Researcher: The target is a DUF7718 domain-containing protein from Chloroflexota: MTEREFLIYLDPETRLCRYRHYHVSDGKEITEFRIQLEVLVKGEWYAVVRYDTAHGTPHRDILHPNGEQTKDWFEGYSVADVLTIGQSDIMENWPSYRDRFIKEMKK

The starting design is a 72-residue minibinder: PEIRRYNEKELRELLKEEIPGMSDELVIKLMKIAEELGSPEPEVIAEILNHDTGILYIVYVQNGKWMVLTIN

Where do they meet?

Modeller: The binder's second strand pairs with the target's backbone from Glu3 to Tyr9. Its second helix covers target Ile8, Pro12, Glu13 and Met91. Every structure and binding effect here is computed, not measured.

Researcher: Take alanine in place of Leu49, whose backbone pairs with target Glu5, and asparagine in place of Asp52, salt-bridged to target Arg4. Better or worse?

Modeller: Neither; predicted binding stays comparable, so the start remains the parent. The backbone pairing survives, and Asn52 hydrogen-bonds to Arg4, perhaps substituting for the bridge.

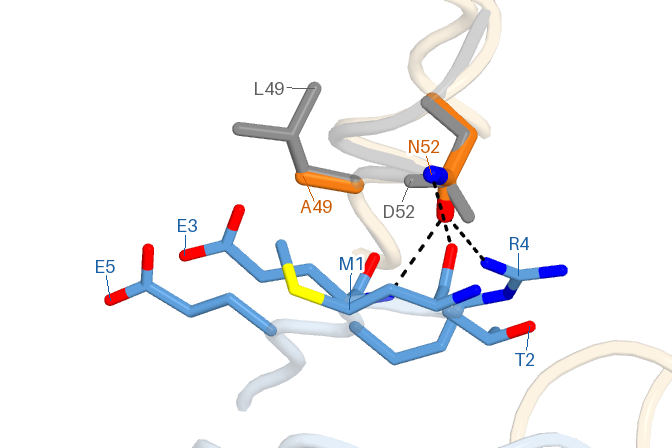
Ala49 and Asn52 beside target Met1 to Glu5, with old side chains gray, new ones orange and the target blue. Each close-up shows one of several predicted models, with close polar atoms joined by dashes; the text counts only contacts that most of the models share.

Researcher: True or false: serine in place of Glu18, which bridges to target Arg4, plus arginine in place of Leu37, which touches target Glu13, costs binding.

Modeller: True, as predicted. No reliable pose emerges, so contacts cannot explain it.

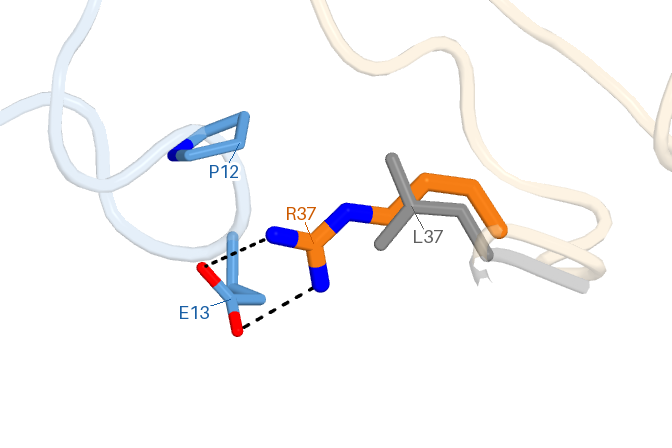
Arg37 with target Pro12 and Glu13.

Researcher: How does arginine in place of Leu37 rank alone?

Modeller: Above the parent in the predictions, and it carries forward. Arg37 rests on target Pro12 and salt-bridges to Glu13, probably suiting that acid better than leucine does. This casts suspicion on Ser18 in the previous candidate.

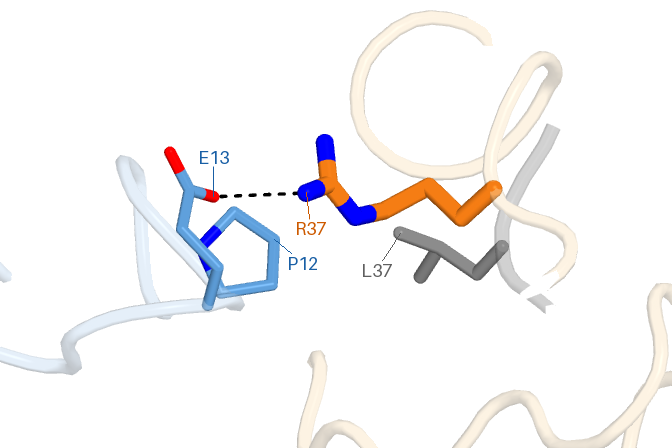
The Arg37 swap near target Pro12 and Glu13.

Researcher: Does aspartate in place of Asn50, a strand residue lying against target Arg4, help or hurt?

Modeller: It hurts predicted binding. Asp50 gains a salt bridge to Arg4, while binder Leu26 loses target Phe6. The contacts give no clear cause, but pairing charges is evidently not enough.

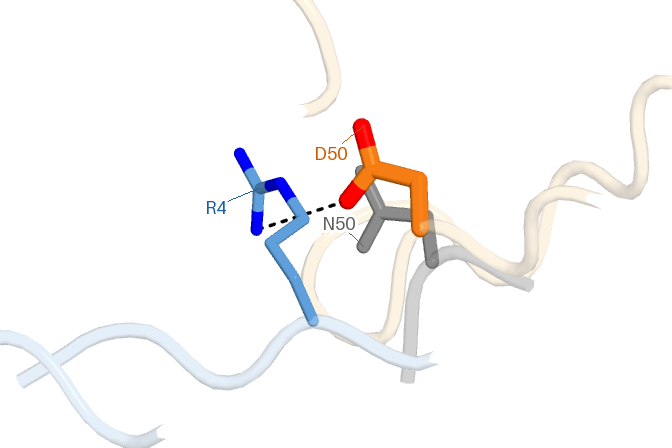
Asp50 with target Arg4.

Researcher: Would leucine in place of Ile33, which meets target Leu10 and Pro12 from the second helix, cost binding?

Modeller: Yes, the model expects a loss. Leu33 only grazes that stretch, so it may give up packing with nothing in return.

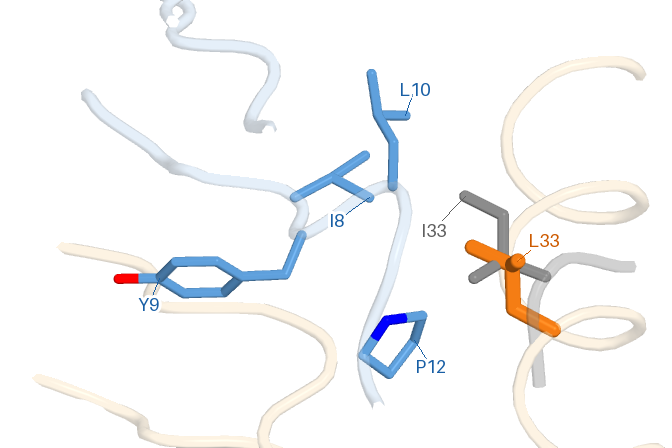
Leu33 with target Ile8, Tyr9, Leu10 and Pro12.

Researcher: Leu30 touches target Ile8, and Ile45 pairs with target Tyr9 and touches Pro12. Where does phenylalanine in place of Leu30, with leucine in place of Ile45, rank?

Modeller: Below the parent, by prediction. Both keep their contacts, but binder Leu26 and Ile33 lose some, suggesting disturbed helix packing. Either swap could be responsible.

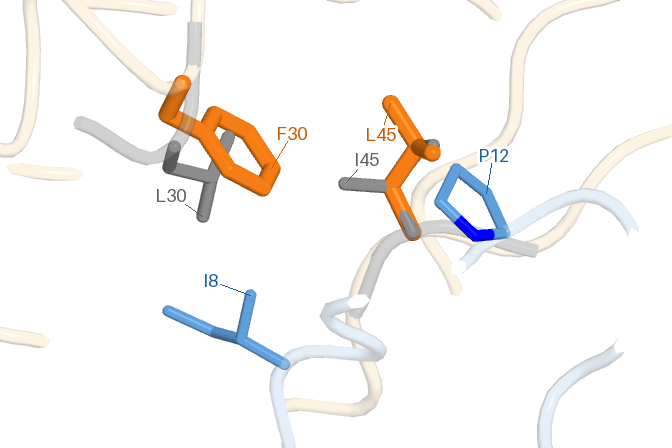
Phe30 and Leu45 with target Ile8 and Pro12.

Researcher: On the pairing strand, Glu43 sits near target Glu13, and Val44 touches target Tyr9. Is leucine in place of Glu43, with isoleucine in place of Val44, better or worse?

Modeller: A better binder is predicted, and both swaps stay. Leu43 lies against target Pro12 and Glu13, while Ile44 keeps Tyr9. Trading charge repulsion for packing plausibly helps, though neither swap is isolated.

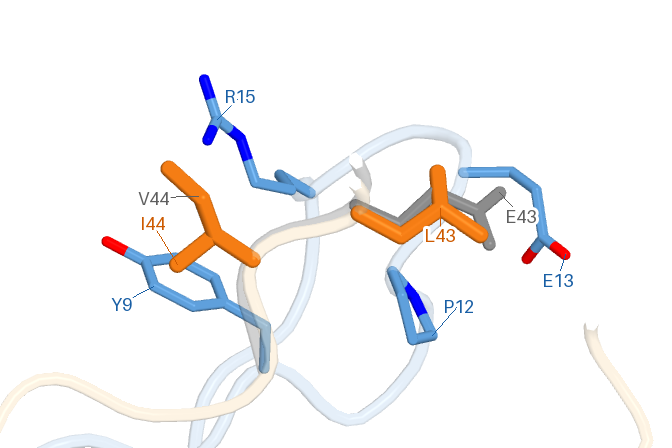
Leu43 and Ile44 with target Tyr9, Pro12, Glu13 and Arg15.

Researcher: Pro20 contacts target Arg4 and His23, and Gly21 brushes target Ile30. True or false: aspartate in place of Pro20, with proline in place of Gly21, costs binding.

Modeller: False; modelled binding rises, making this the parent. Neither new residue holds a steady contact, though binder Glu18 regains its bridge to Arg4. Aspartate followed by proline often starts a helix well, so the pair may steady the second helix.

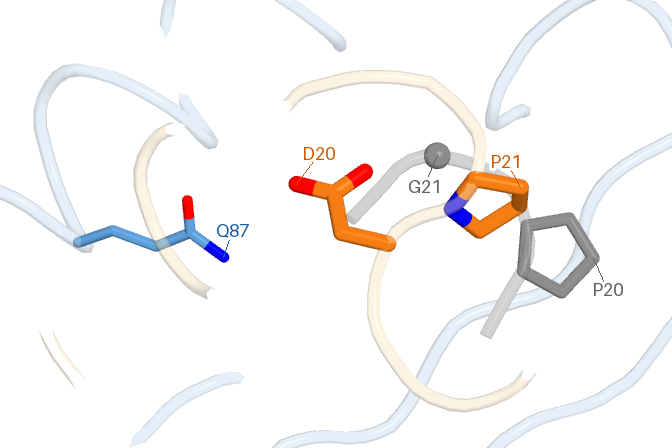
Asp20 and Pro21 near target Gln87, with the old binder laid onto the new pose.

Researcher: How about isoleucine in place of Leu26, which nestles among target Phe6, Ile8 and Tyr19?

Modeller: It ranks below the parent computationally. Ile26 leaves Ile8 and touches target Gln87 and Met91. Branching close to the backbone may fit this hydrophobic patch, and the binder's helix, less well.

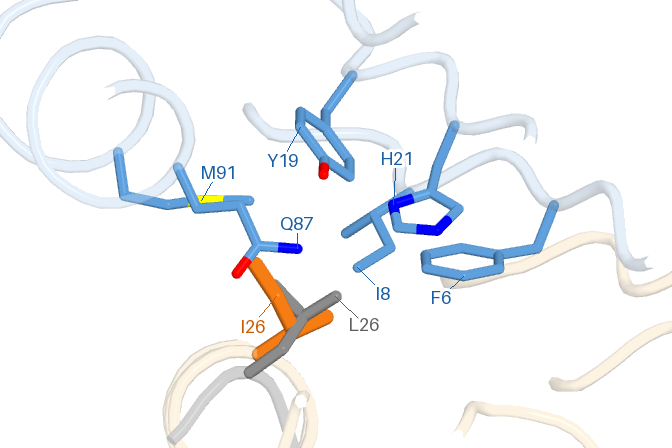
Ile26 with target Phe6, Ile8, Tyr19, His21, Gln87 and Met91.

Researcher: Leu30 and Ile48 touch target Ile8 and Phe6, respectively. Is phenylalanine in place of each better or worse?

Modeller: Worse, the model says. Both rings keep those partners, but binder Glu18, Ile44 and Glu47 lose contacts. The added bulk may unsettle the fit.

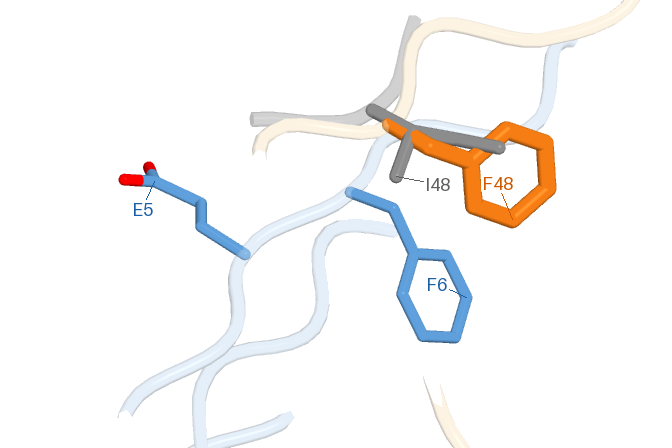
Phe48 with target Glu5 and Phe6.

Researcher: Does leucine in place of Ile48, against target Phe6, plus threonine in place of Asn50, against target Arg4, cost binding?

Modeller: Yes, and the predicted loss is large. Leu48 still meets Phe6, but Thr50 has no lasting contact and binder Glu18 loses its bridge. A looser hold on Arg4 may contribute, though the swaps cannot be separated.

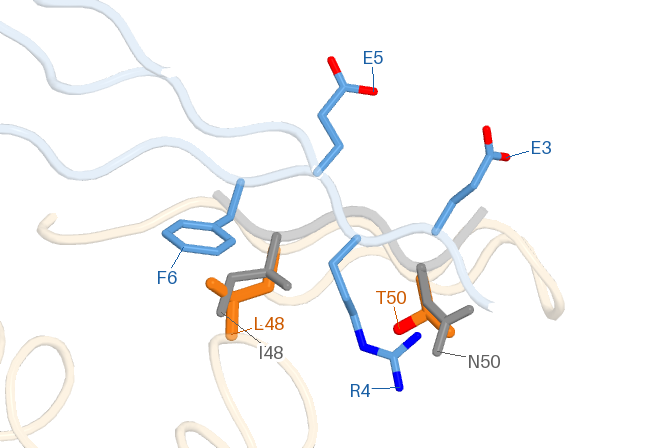
Leu48 and Thr50 with target Glu3 to Phe6.

Researcher: Where does methionine in place of Leu49, the backbone partner of target Glu5, rank?

Modeller: Level with the parent in predicted binding, and it is not kept. The pairing persists, as with alanine, so the side chain seems to matter little.

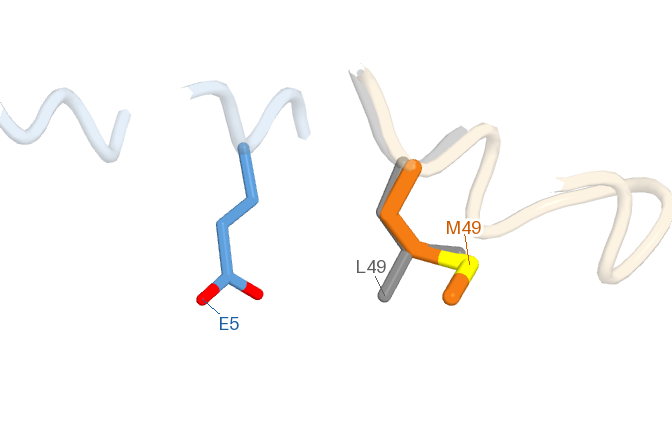
Met49 with target Glu5.

Researcher: His51, just past the strand, pairs with target Glu3, touches Arg4 and hydrogen-bonds to Glu5. Is asparagine in place of His51 better or worse?

Modeller: Neither, computationally, so the parent stands. Asn51 retains only the Glu3 contacts, suggesting the others are dispensable.

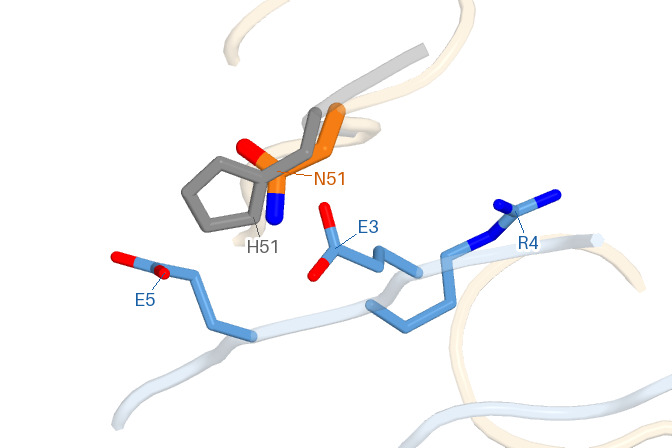
Asn51 with target Glu3, Arg4 and Glu5.

Researcher: True or false: threonine in place of Leu26, on the target's Phe6 patch, with glycine in place of Leu43, on target Pro12 and Glu13, costs binding.

Modeller: True; predicted binding falls steeply. Both smaller residues scarcely reach the target, so stripping hydrophobic packing from two spots is the likely cause.

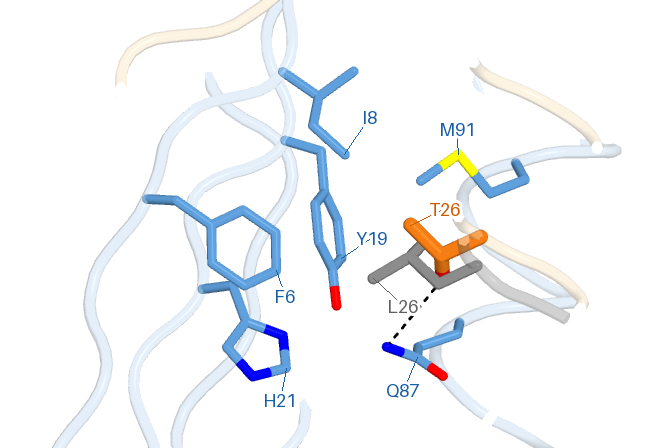
Thr26 with target Phe6, Ile8, Tyr19, His21, Gln87 and Met91.

Researcher: How does leucine in place of Ile44, which touches target Tyr9 and Arg15, compare?

Modeller: It is predicted to rank lower. The partners are unchanged, so contacts don't explain it. Isoleucine and valine generally favor strands more than leucine does, which may matter here.

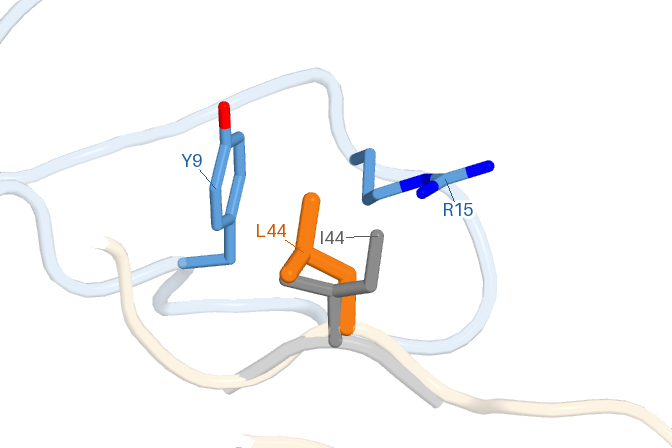
Leu44 with target Tyr9 and Arg15.

Researcher: What about isoleucine in place of Leu26, on that same Phe6 patch, with alanine in place of Asn50, beside target Arg4?

Modeller: A worse binder is expected. Ile26 again leaves target Ile8, Ala50 makes no steady contact, and binder His51 loses its backbone bond to target Glu3. Ile26 is unfavorable alone, so alanine's share is unclear.

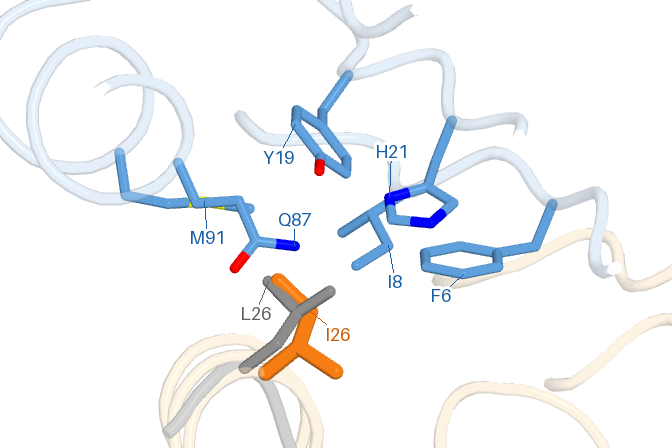
Ile26 near target Phe6, Ile8, Tyr19, Gln87 and Met91.

Researcher: Glu47 pairs with target Leu7, lies across Leu7 and Tyr9, and hydrogen-bonds to Tyr9. Would arginine in place of Glu47 cost binding?

Modeller: Yes, in the model. Only the backbone pairing remains, so glutamate's packing and its bond to the tyrosine probably count.

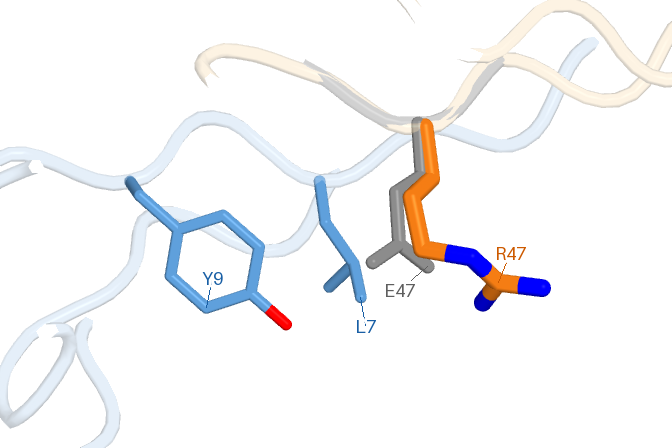
Arg47 with target Leu7 and Tyr9.

Researcher: Pro1 has no regular target contact, and Ile33 touches target Leu10 and Pro12. How does methionine in place of Pro1, with glutamate in place of Ile33, rank?

Modeller: Above the parent in the predictions, and both are kept. Neither steadily touches the target, but the pose shifts. Binder Asp20 and Met22 reach target Gln87, and binder Ser23 meets target Phe6, while binder Leu26, Lys29 and Leu30 each lose a contact. The new seating may explain the gain, but neither swap can be credited alone.

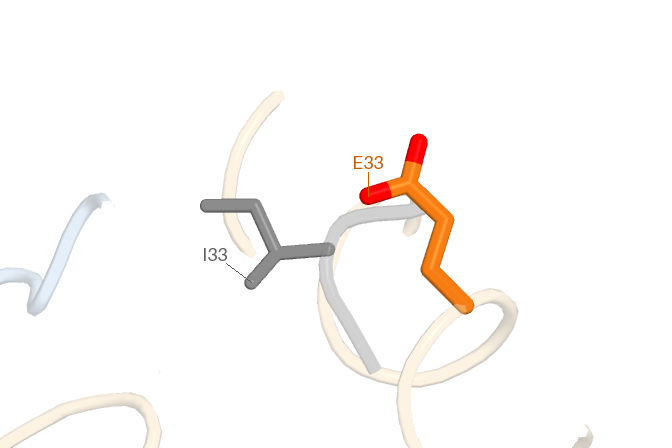
Glu33, with the old binder laid onto the new pose and no target residue close enough to draw.

Researcher: Which design is best overall?

Modeller: That last candidate, predicted to bind far better than the start, with a confidently modelled interface. It carries Met1, Asp20, Pro21, Glu33, Arg37, Leu43 and Ile44: MEIRRYNEKELRELLKEEIDPMSDELVIKLMKEAEERGSPEPLIIAEILNHDTGILYIVYVQNGKWMVLTIN

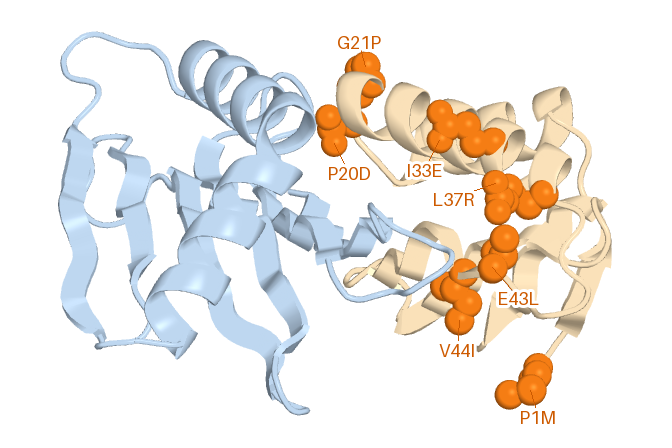
The final complex, target pale blue and binder pale orange, with side chains that differ from the start as orange spheres.

Researcher: What does this target want from a binder?

Modeller: The predictions favor a strand whose positions 45, 47, 49 and 51 pair with the backbone of target Tyr9, Leu7, Glu5 and Glu3. Side chains can vary at 49 and 51. Elsewhere on that strand they favor Ile44 and Glu47 on target Tyr9, Ile48 on target Phe6, and neutral Asn50 against target Arg4, which binder Glu18 and Asp52 bridge. Near target Glu13, they favor Arg37 and a hydrophobic residue at 43 over an acid. The second helix does best beginning with Asp20 and Pro21, with Leu26 on the target's hydrophobic patch.

They disfavor isoleucine at 26, leucine at 33 or 44, aspartate at 50 and arginine at 47. On evidence from paired swaps only, they also discourage aromatic bulk at 30 and 48, and small residues at 26 and 43.